Nanobody against a Bacteriovorax globin: what each edit did at the interface

The target is a globin of the protozoan/cyanobacterial family from an unclassified Bacteriovorax; the sequence may be one domain of a larger protein. Globins are compact helical proteins that typically hold a heme.
Target sequence: MNSEKDHILQVVRSFYAIAINDVFIGYHFRKISSDPNGHKTIHSDLGAFEDHIPKVVDFWASQLIEGHTPEFNRPNVLKIHEYLKIRRGEVGRWIVLFKENLSKHQSEETKSFNQRWLAKIDLFEAAFIKYYFSAK

The binder is a nanobody (VHH) of 118 residues, numbered straight along the chain rather than by an antibody scheme.
Starting binder: EVQLVESGGGLVQAGGSLRLSCAASGSVSLGFLPRWYRQAPGKQRELVASIWRDGVTNYVDSVKGRFTISRDNAENTLYLQMNSLKPEDTAVYYCWDPDATLVSDDYWGQGTQVTVSS

Computed backbone of the complex, before any changes:
């Protein structure tokens, strides 16, 4: 129980450290930073996401951990990203970065867990593409 | 929006059986790890059982051997077979599917009441 959630926390924190300064997608993260000047800088500190990261961990724990009881309200994941005006290539960039980061956290103990996480990531990519970039 | 609708609850004597159903409405399939929770009066909601898309199950100790979770992917329906019911099993039972959070906020349904009399 705690080891799986700790693994999620490690992956999420590591991903945010990469993503918030990424040339292609980092600017979206600066819009959601708790730093009031986050939109004006080309760099963000991981500490600016301290209120956000626990909610992200709870979200992934809900998706992946059999015994997890949700601690926060469930967001409408697709709807909450509408204001960011995400581009199709940015979805692809996010996926590449997340998968690369996840591979750095792989061990025999996490191999099966990470395979289920990867399957979930593919599902989310397909849902984002359908929601934002389909005709109609 | 997607909704999960629980049914099959009722009043039953101790030792009896009930079968709960949970149907996903709309065009959304059951996700990777749907599950049943229950909430007794004055208590926090607790996990009862979960099932992965590939059929792997998990149960809390208090229901092991008495309850069976199952899923029918073709019918998009989650089930909970409850046997050897005890008064302690009295609660509102909720199904929950974390994949529904892609399209909905706070989608806990109304649940289905299970009451086990002694």
């Amino acid at each position: 129980m705690n080891s799986e959630k700790d693994h999620i926390l490690q992956v999420v924190r590591s991903f945010y450290a990469i993503a918030i300064n990424d040339v292609f997608i980092g600017y979206h993260f600066r819009k959601i930073s708790s730093d009031p000047n986050g939109h004006k800088t080309i760099h963000s500190d991981l500490g600016a996401f301290e209120d956000h990261i626990p909610k992200v961990v709870d979200f992934w724990a809900s998706q992946l951990i059999e015994g997890h009881t949700p601690e926060f309200n469930r967001p409408n994941v697709l709807k909450i990203h509408e204001y960011l005006k995400i581009r199709r290539g940015e979805v692809g960039r996010w996926i590449v970065l997340f998968k690369e980061n996840l591979s750095k956290h792989q061990s025999e103990e996490t191999k099966s867990f990470n395979q289920r996480w990867l399957a979930k990531i593919d599902l989310f990519e397909a849902a984002f593409i359908k929601y934002y970039f389909s005709a109609k | 929006e997607v909704q999960l609708v629980e049914s099959g609850g009722g009043l039953v004597q101790a030792g009896g059986s009930l079968r709960l159903s949970c149907a996903a409405s709309g065009s959304v399939s059951l996700g990777f790890l749907p599950r049943w929770y229950r909430q007794a009066p004055g208590k926090q909601r607790e996990l009862v059982a979960s099932i992965w898309r590939d059929g792997v199950t998990n149960y809390v100790d208090s229901v092991k051997g008495r309850f069976t979770i199952s899923r029918d992917n073709a019918e998009n329906t989650l089930y909970l077979q409850m046997n050897s019911l005890k008064p302690e099993d009295t609660a509102v039972y909720y199904c929950w599917d974390p994949d529904a959070t892609l399209v909905s906020d706070d989608y806990w349904g109304q649940g289905t009441q299970v009451t086990v009399s002694s």

The site on the target is a run of loop, roughly I65 to V77, flanked by helix residues: S62, Q63 and L64 before it, L78 and K79 after it, and R116, A119, K120, L123, A127 and Y131 from elsewhere in the fold. It mixes charge (E66 is acidic; R74, K79, R116 and K120 are basic) with greasy or flat spots such as P70, F72 and P75. In the starting model, CDR1 and CDR2 of the binder sit around E66, while CDR3 runs along the loop from P70 to L78. Everything here, structures and outcomes alike, comes from computation, so read each binding effect as a prediction and not a measurement.

Trial 1 was W52R, in CDR2. W52 of the binder hydrogen-bonded to target E66 and lay against E66 and R116. The binder with W52R was predicted to underperform the current lead, so W52 stayed. The model gave no reliable placement for R52, so there are no new contacts to read. A likely reason is the loss of a broad aromatic surface, with a positive charge put near R116 instead.

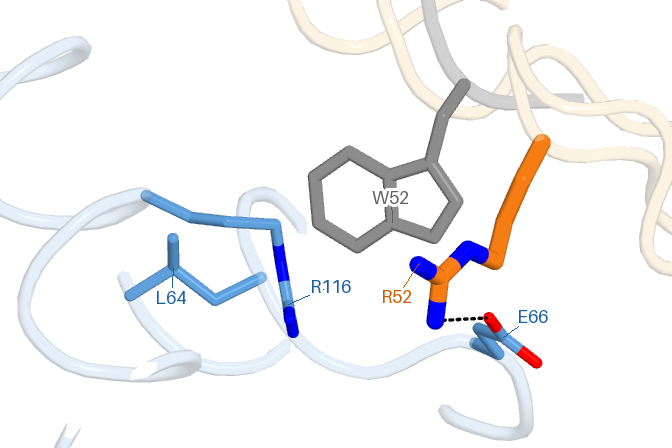
Close-up of W52R with target residues L64, E66 and R116; the old side chain is gray, the new one orange and the target's residues blue. The close-ups each come from a single predicted structure, whose polar contacts are dashed; the discussion ignores those that don't recur across predictions.

In trial 2 a change was made to CDR1 of the binder: F32E. F32 made only slight contact with target A119 and K120. The predicted outcome for binding was a decline, and F32 was kept. E32 could not be placed with confidence. Charge alone would seem to favor glutamate near K120, so the loss of the nonpolar ring probably mattered more.

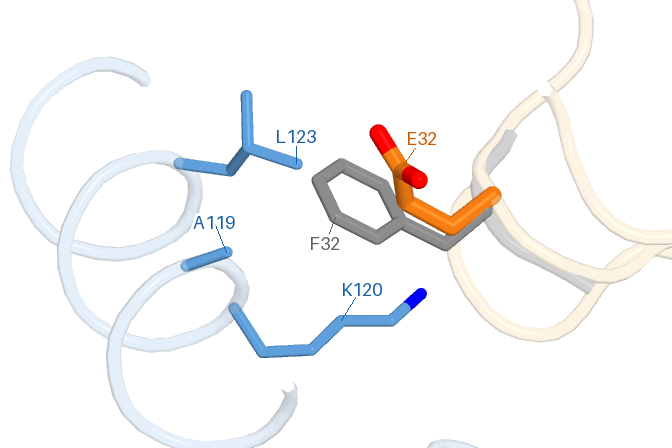
Close-up of F32E with target residues A119, K120 and L123.

Trial 3 took the same position to leucine, F32L, starting from the same slight contacts with A119 and K120. There was reason to expect F32L to make binding to the target weaker, and the lead did not change. Again the pose was too uncertain to show what L32 touched. Leucine is nonpolar but not aromatic, which suggests the ring itself was useful here.

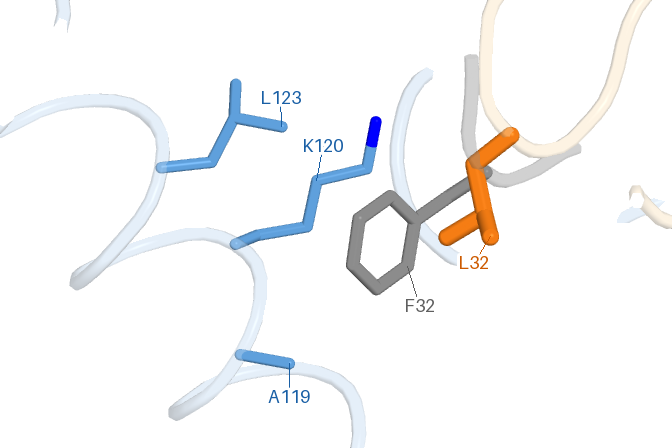
Close-up of F32L with target residues A119, K120 and L123.

Trial 4 joined two edits, R53S/T101G. R53 in CDR2 had no steady contact with the target; T101 in CDR3 lay against R74 and shared a backbone-to-backbone hydrogen bond with V77. The binder with R53S/T101G was predicted to match the current lead, which was left as it was. S53 had no steady contact either, and G101 lost the touch on R74 but held the V77 bond. Since that bond needs no side chain, it may explain why so little changed.

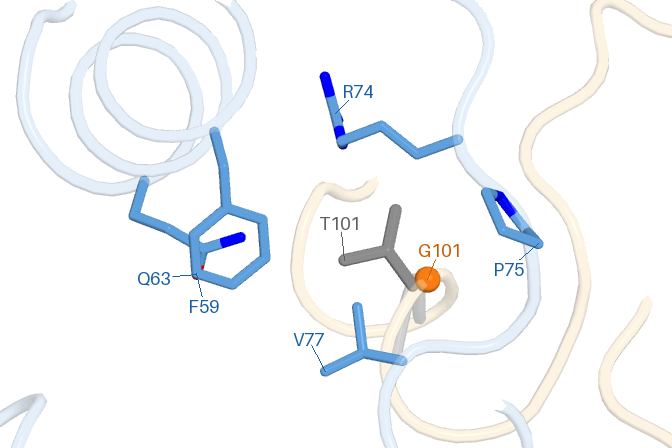
Close-up of T101G with target residues F59, Q63, R74, P75 and V77.

Trial 5 made one change to CDR1 of the binder: L33S. L33 rested against E66. The predicted outcome for binding was a decline, so L33 stayed. The model was not sure enough of S33 to report its contacts. Serine is smaller and polar, so the likely cost was lost nonpolar surface.

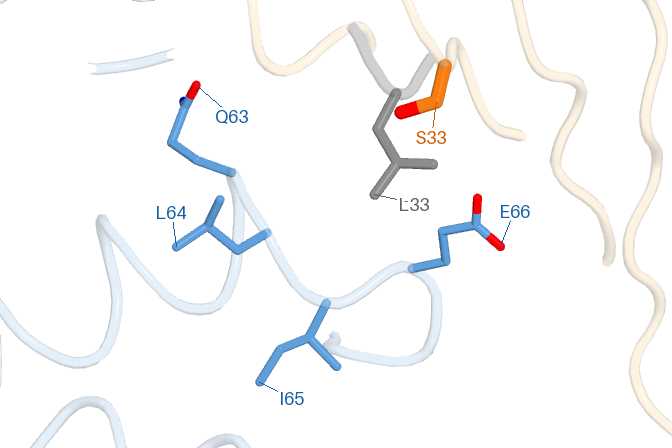
Close-up of L33S with target residues Q63, L64, I65 and E66.

Trial 6 was S50E/D105H. S50 in CDR2 only grazed E66, while the side chain of D105 in CDR3 hydrogen-bonded to the backbone of N76. There was reason to expect S50E/D105H to make binding weaker, and neither edit was carried forward. Neither new residue had a trustworthy position. E50 would put a second negative charge near E66, a plausible problem, but with two edits at once the blame can't be assigned.

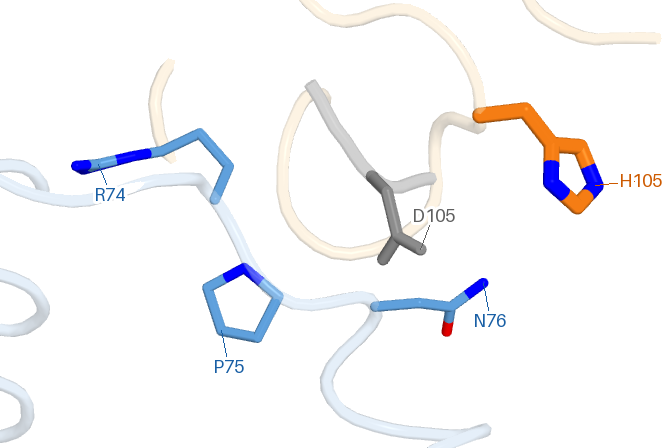
Close-up of D105H, with the variant laid onto the earlier design's pose, and target residues R74, P75 and N76.

Trial 7 was S104P, in CDR3. S104 brushed R74, P75 and N76. The binder with S104P was predicted to underperform the current lead, and S104 was kept. P104 had no dependable placement. Proline restricts the backbone, and the neighboring residues L102 and V103 were using theirs to bond the target, so a disturbed loop is a fair guess.

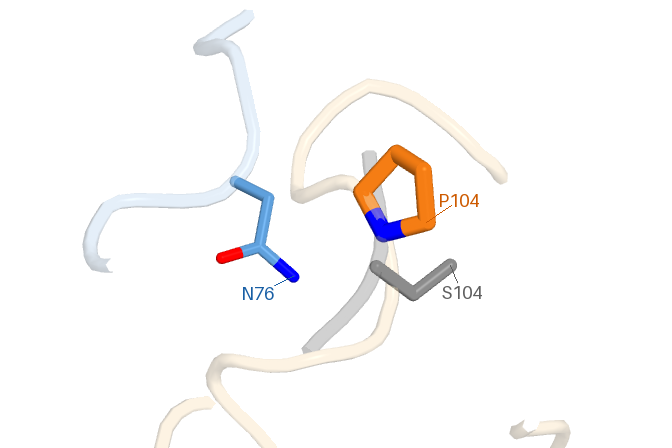
Close-up of S104P with target residue N76.

Trial 8 made a change to CDR2 of the binder: S50P. S50 had only that light touch on E66. The predicted outcome for binding was a large improvement, and S50P became the current lead. P50 rested firmly against E66. F32 now lay against R116 and K120, and N58 hydrogen-bonded to E66 where before it had only packed there. Proline's larger nonpolar surface may have helped; it also adds no charge beside E66.

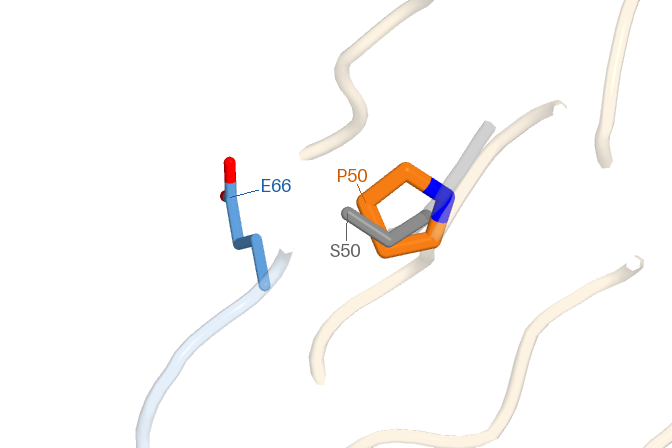
Close-up of S50P with target residue E66.

Trial 9, on the S50P lead, was T101N. T101 had its backbone-to-backbone hydrogen bond with V77. There was reason to expect T101N to make binding neither stronger nor weaker, and T101 stayed. N101 kept the V77 bond and added side-chain hydrogen bonds to R74 and to the backbone of R74 and P75, while F32 lost its contact with R116. The gains and the loss may have roughly cancelled.

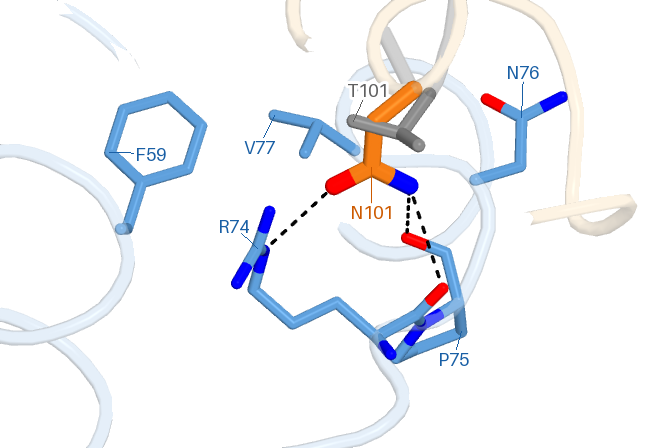
Close-up of T101N with target residues F59, R74, P75, N76 and V77.

Trial 10 was N58K, in CDR2. N58 hydrogen-bonded to E66. The binder with N58K was predicted to underperform the current lead, so N58 remained. K58 merely grazed E66 despite its opposite charge. Contacts also went elsewhere: F32 with R116, and both L33 and W52 with L64. The missing hydrogen bond to E66 is the likeliest reason.

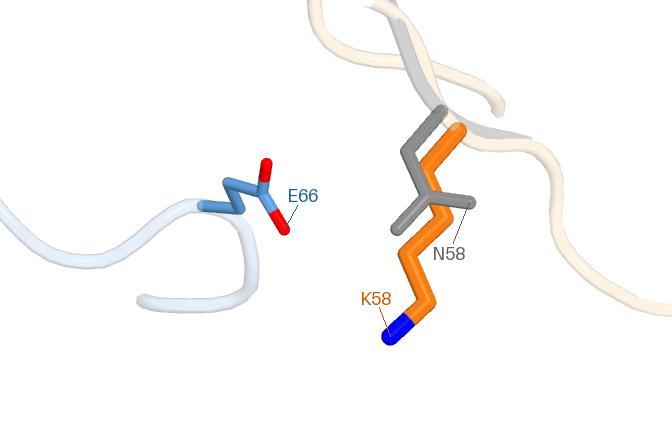
Close-up of N58K with target residue E66.

Trial 11 made a change to CDR3 of the binder: L102Q. L102 packed against F59, V77, L78 and F124 and shared a backbone-to-backbone hydrogen bond with L78. The predicted outcome for binding was an improvement, and L102Q joined S50P in the current lead. Q102 gave up all of those contacts and only skimmed R74, P75 and N76. The hydrogen bonds from T101 to V77, and from V103 and D105 to N76, went too. In return, Y107 packed against F72 and N73 and its side chain hydrogen-bonded to the backbone of F72. More was lost than gained, so the contacts don't really explain this result.

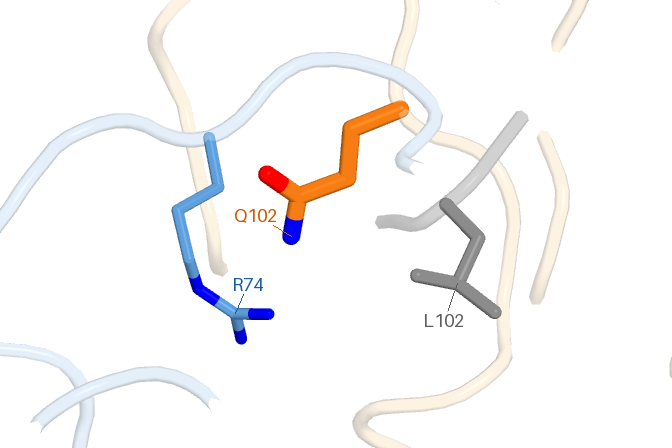
Close-up of L102Q, with the old binder laid onto the new pose, and target residue R74.

Trial 12 was N58A/D105N. N58 hydrogen-bonded to E66, and D105 now lay against N73. There was reason to expect N58A/D105N to make binding much weaker, and both residues were left alone. The pose was too uncertain to read contacts. Alanine cannot make the side-chain bond to E66, which fits the decline seen with N58K, but D105N may have contributed.

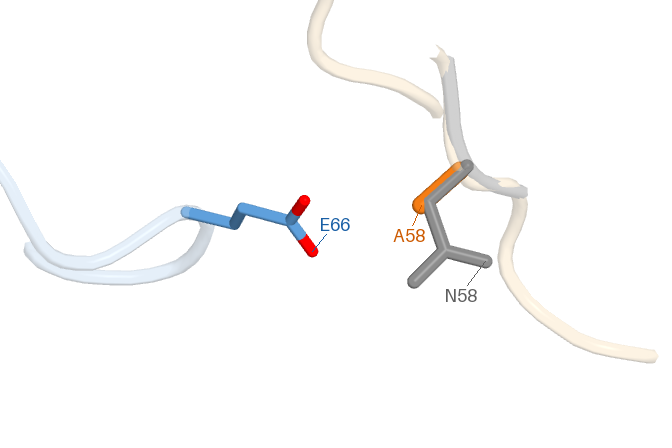
Close-up of N58A, with the variant laid onto the earlier design's pose, and target residue E66.

Trial 13 was P98H, in CDR3. P98 sat against S62 and Q63. The binder with P98H was predicted to fall far short of the current lead, and P98 was kept. H98 had no reliable position. Histidine is bulkier and more polar, so it probably suits this spot less than a compact nonpolar residue.

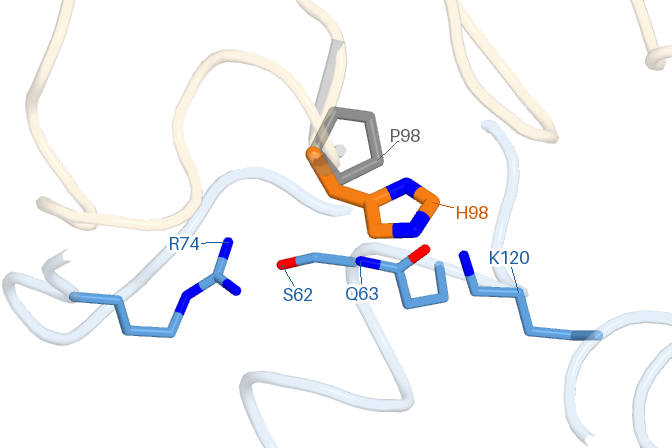
Close-up of P98H, with the variant laid onto the earlier design's pose, and target residues S62, Q63, R74 and K120.

Trial 14 made a change to CDR3 of the binder: Y107F. Y107 packed against P70, F72 and N73, and its side chain hydrogen-bonded to the backbone of F72, N73 and R74. The predicted outcome for binding was no real change, so Y107 stayed. F107 lost those hydrogen bonds and the F72 contact but still lay against P70 and N73. The aromatic ring, which both residues have, may do most of the work.

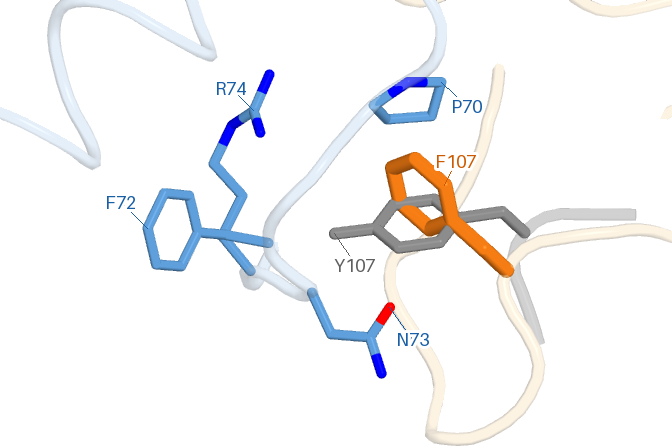
Close-up of Y107F with target residues P70, F72, N73 and R74.

Trial 15 was W96Y/D106S, both in CDR3. W96 packed against S62 and P70; D106 had no steady contact. There was reason to expect W96Y/D106S to make binding stronger, and both edits entered the current lead. Y96 hydrogen-bonded to S62 and kept its place on P70, while S106 only brushed P75. Q102 regained backbone-to-backbone bonds with V77 and L78 and packed on L78, though Y107 lost its packing on F72 and N73. Tyrosine pairs a ring with a polar group, which suits P70 beside S62, but the two edits were never separated.

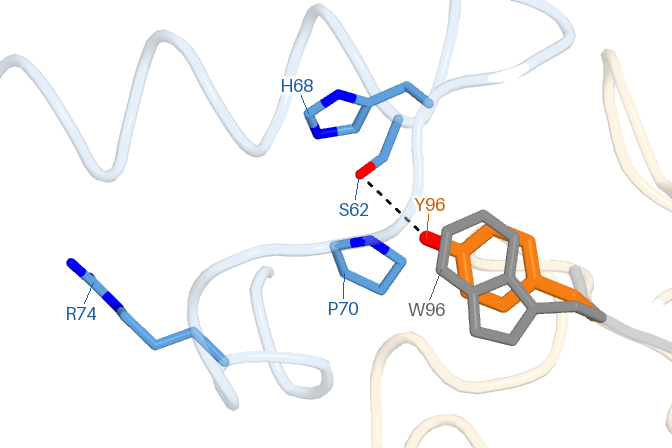
Close-up of W96Y with target residues S62, H68, P70 and R74.

Trial 16 was L33D/D105Y. L33 packed against L64, I65 and E66; D105 lightly touched N73, P75 and N76. The binder with L33D/D105Y was predicted to fall far behind the current lead, so neither edit was kept. No contacts could be read with confidence. D33 would lose nonpolar surface and bring a negative charge near E66, a likely part of the trouble, though D105Y can't be cleared.

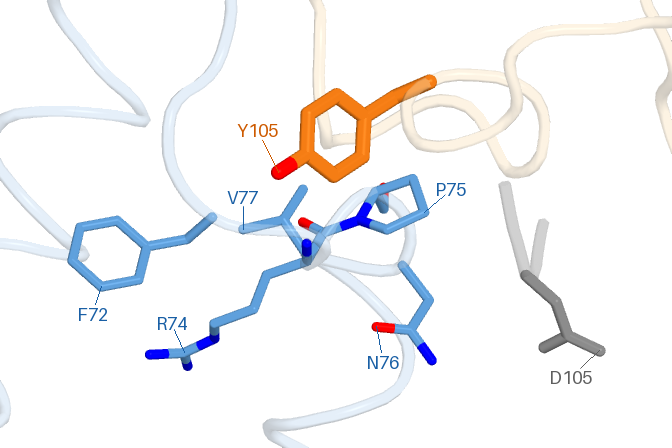
Close-up of D105Y, with the variant laid onto the earlier design's pose, and target residues F72, R74, P75, N76 and V77.

Trial 17 made a change to CDR2 of the binder: R53H. R53 packed against L123. The predicted outcome for binding was no real change, and R53 stayed. H53 just grazed A119, and the salt bridge between D54 and target R116 disappeared. Those losses would suggest a decline, so the contacts don't explain the tie.

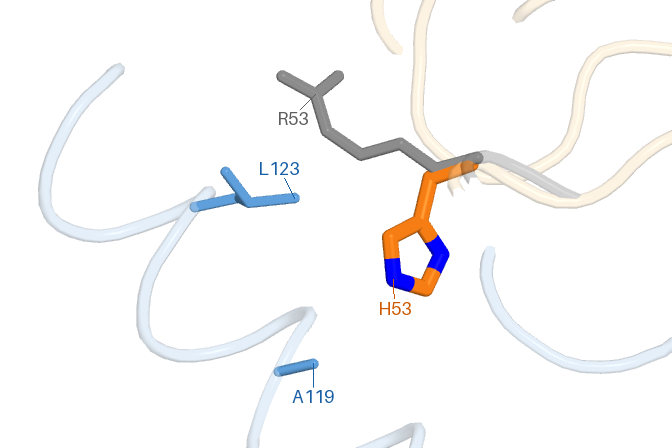
Close-up of R53H with target residues A119 and L123.

The best design overall is therefore the lead from trial 15, carrying S50P, L102Q, W96Y and D106S, and it is predicted to bind far better than the starting binder.
Final binder: EVQLVESGGGLVQAGGSLRLSCAASGSVSLGFLPRWYRQAPGKQRELVAPIWRDGVTNYVDSVKGRFTISRDNAENTLYLQMNSLKPEDTAVYYCYDPDATQVSDSYWGQGTQVTVSS

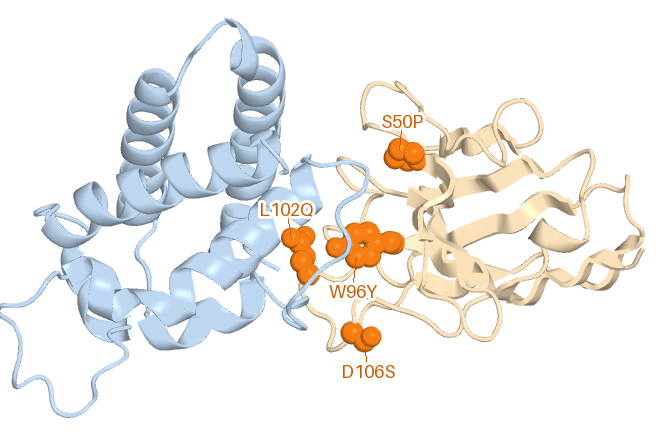
The whole final complex, with the target pale blue, the binder pale orange, and the side chains that differ from the start shown as orange spheres.

So what does this target want from a binder? The predictions favor a snug, mostly nonpolar surface around E66, with a few well-placed polar groups. That means proline at 50, leucine at 33, tryptophan at 52, and asparagine at 58 to hydrogen-bond E66. Extra negative charge near E66 looks risky, though both edits that added it came with a change at D105. Keep an aromatic at 32, by R116 and K120; neither glutamate nor leucine replaced it well.

In CDR3, keep the compact proline at 98 and avoid proline at 104. Tyrosine at 96 looks good against S62 and P70, with the caveat that D106S came along with it. Glutamine at 102 was favored for reasons the contacts leave unclear. An aromatic at 107 seems to be enough, with or without the hydroxyl. Positions 53 and 101 look tolerant. D105 is best left alone for now: every edit there was paired with another and did worse, so its own role is unsettled. The modelled salt bridges from D99 to K120 and from D54 to R116 suit the basic side of the site, but neither aspartate was itself edited.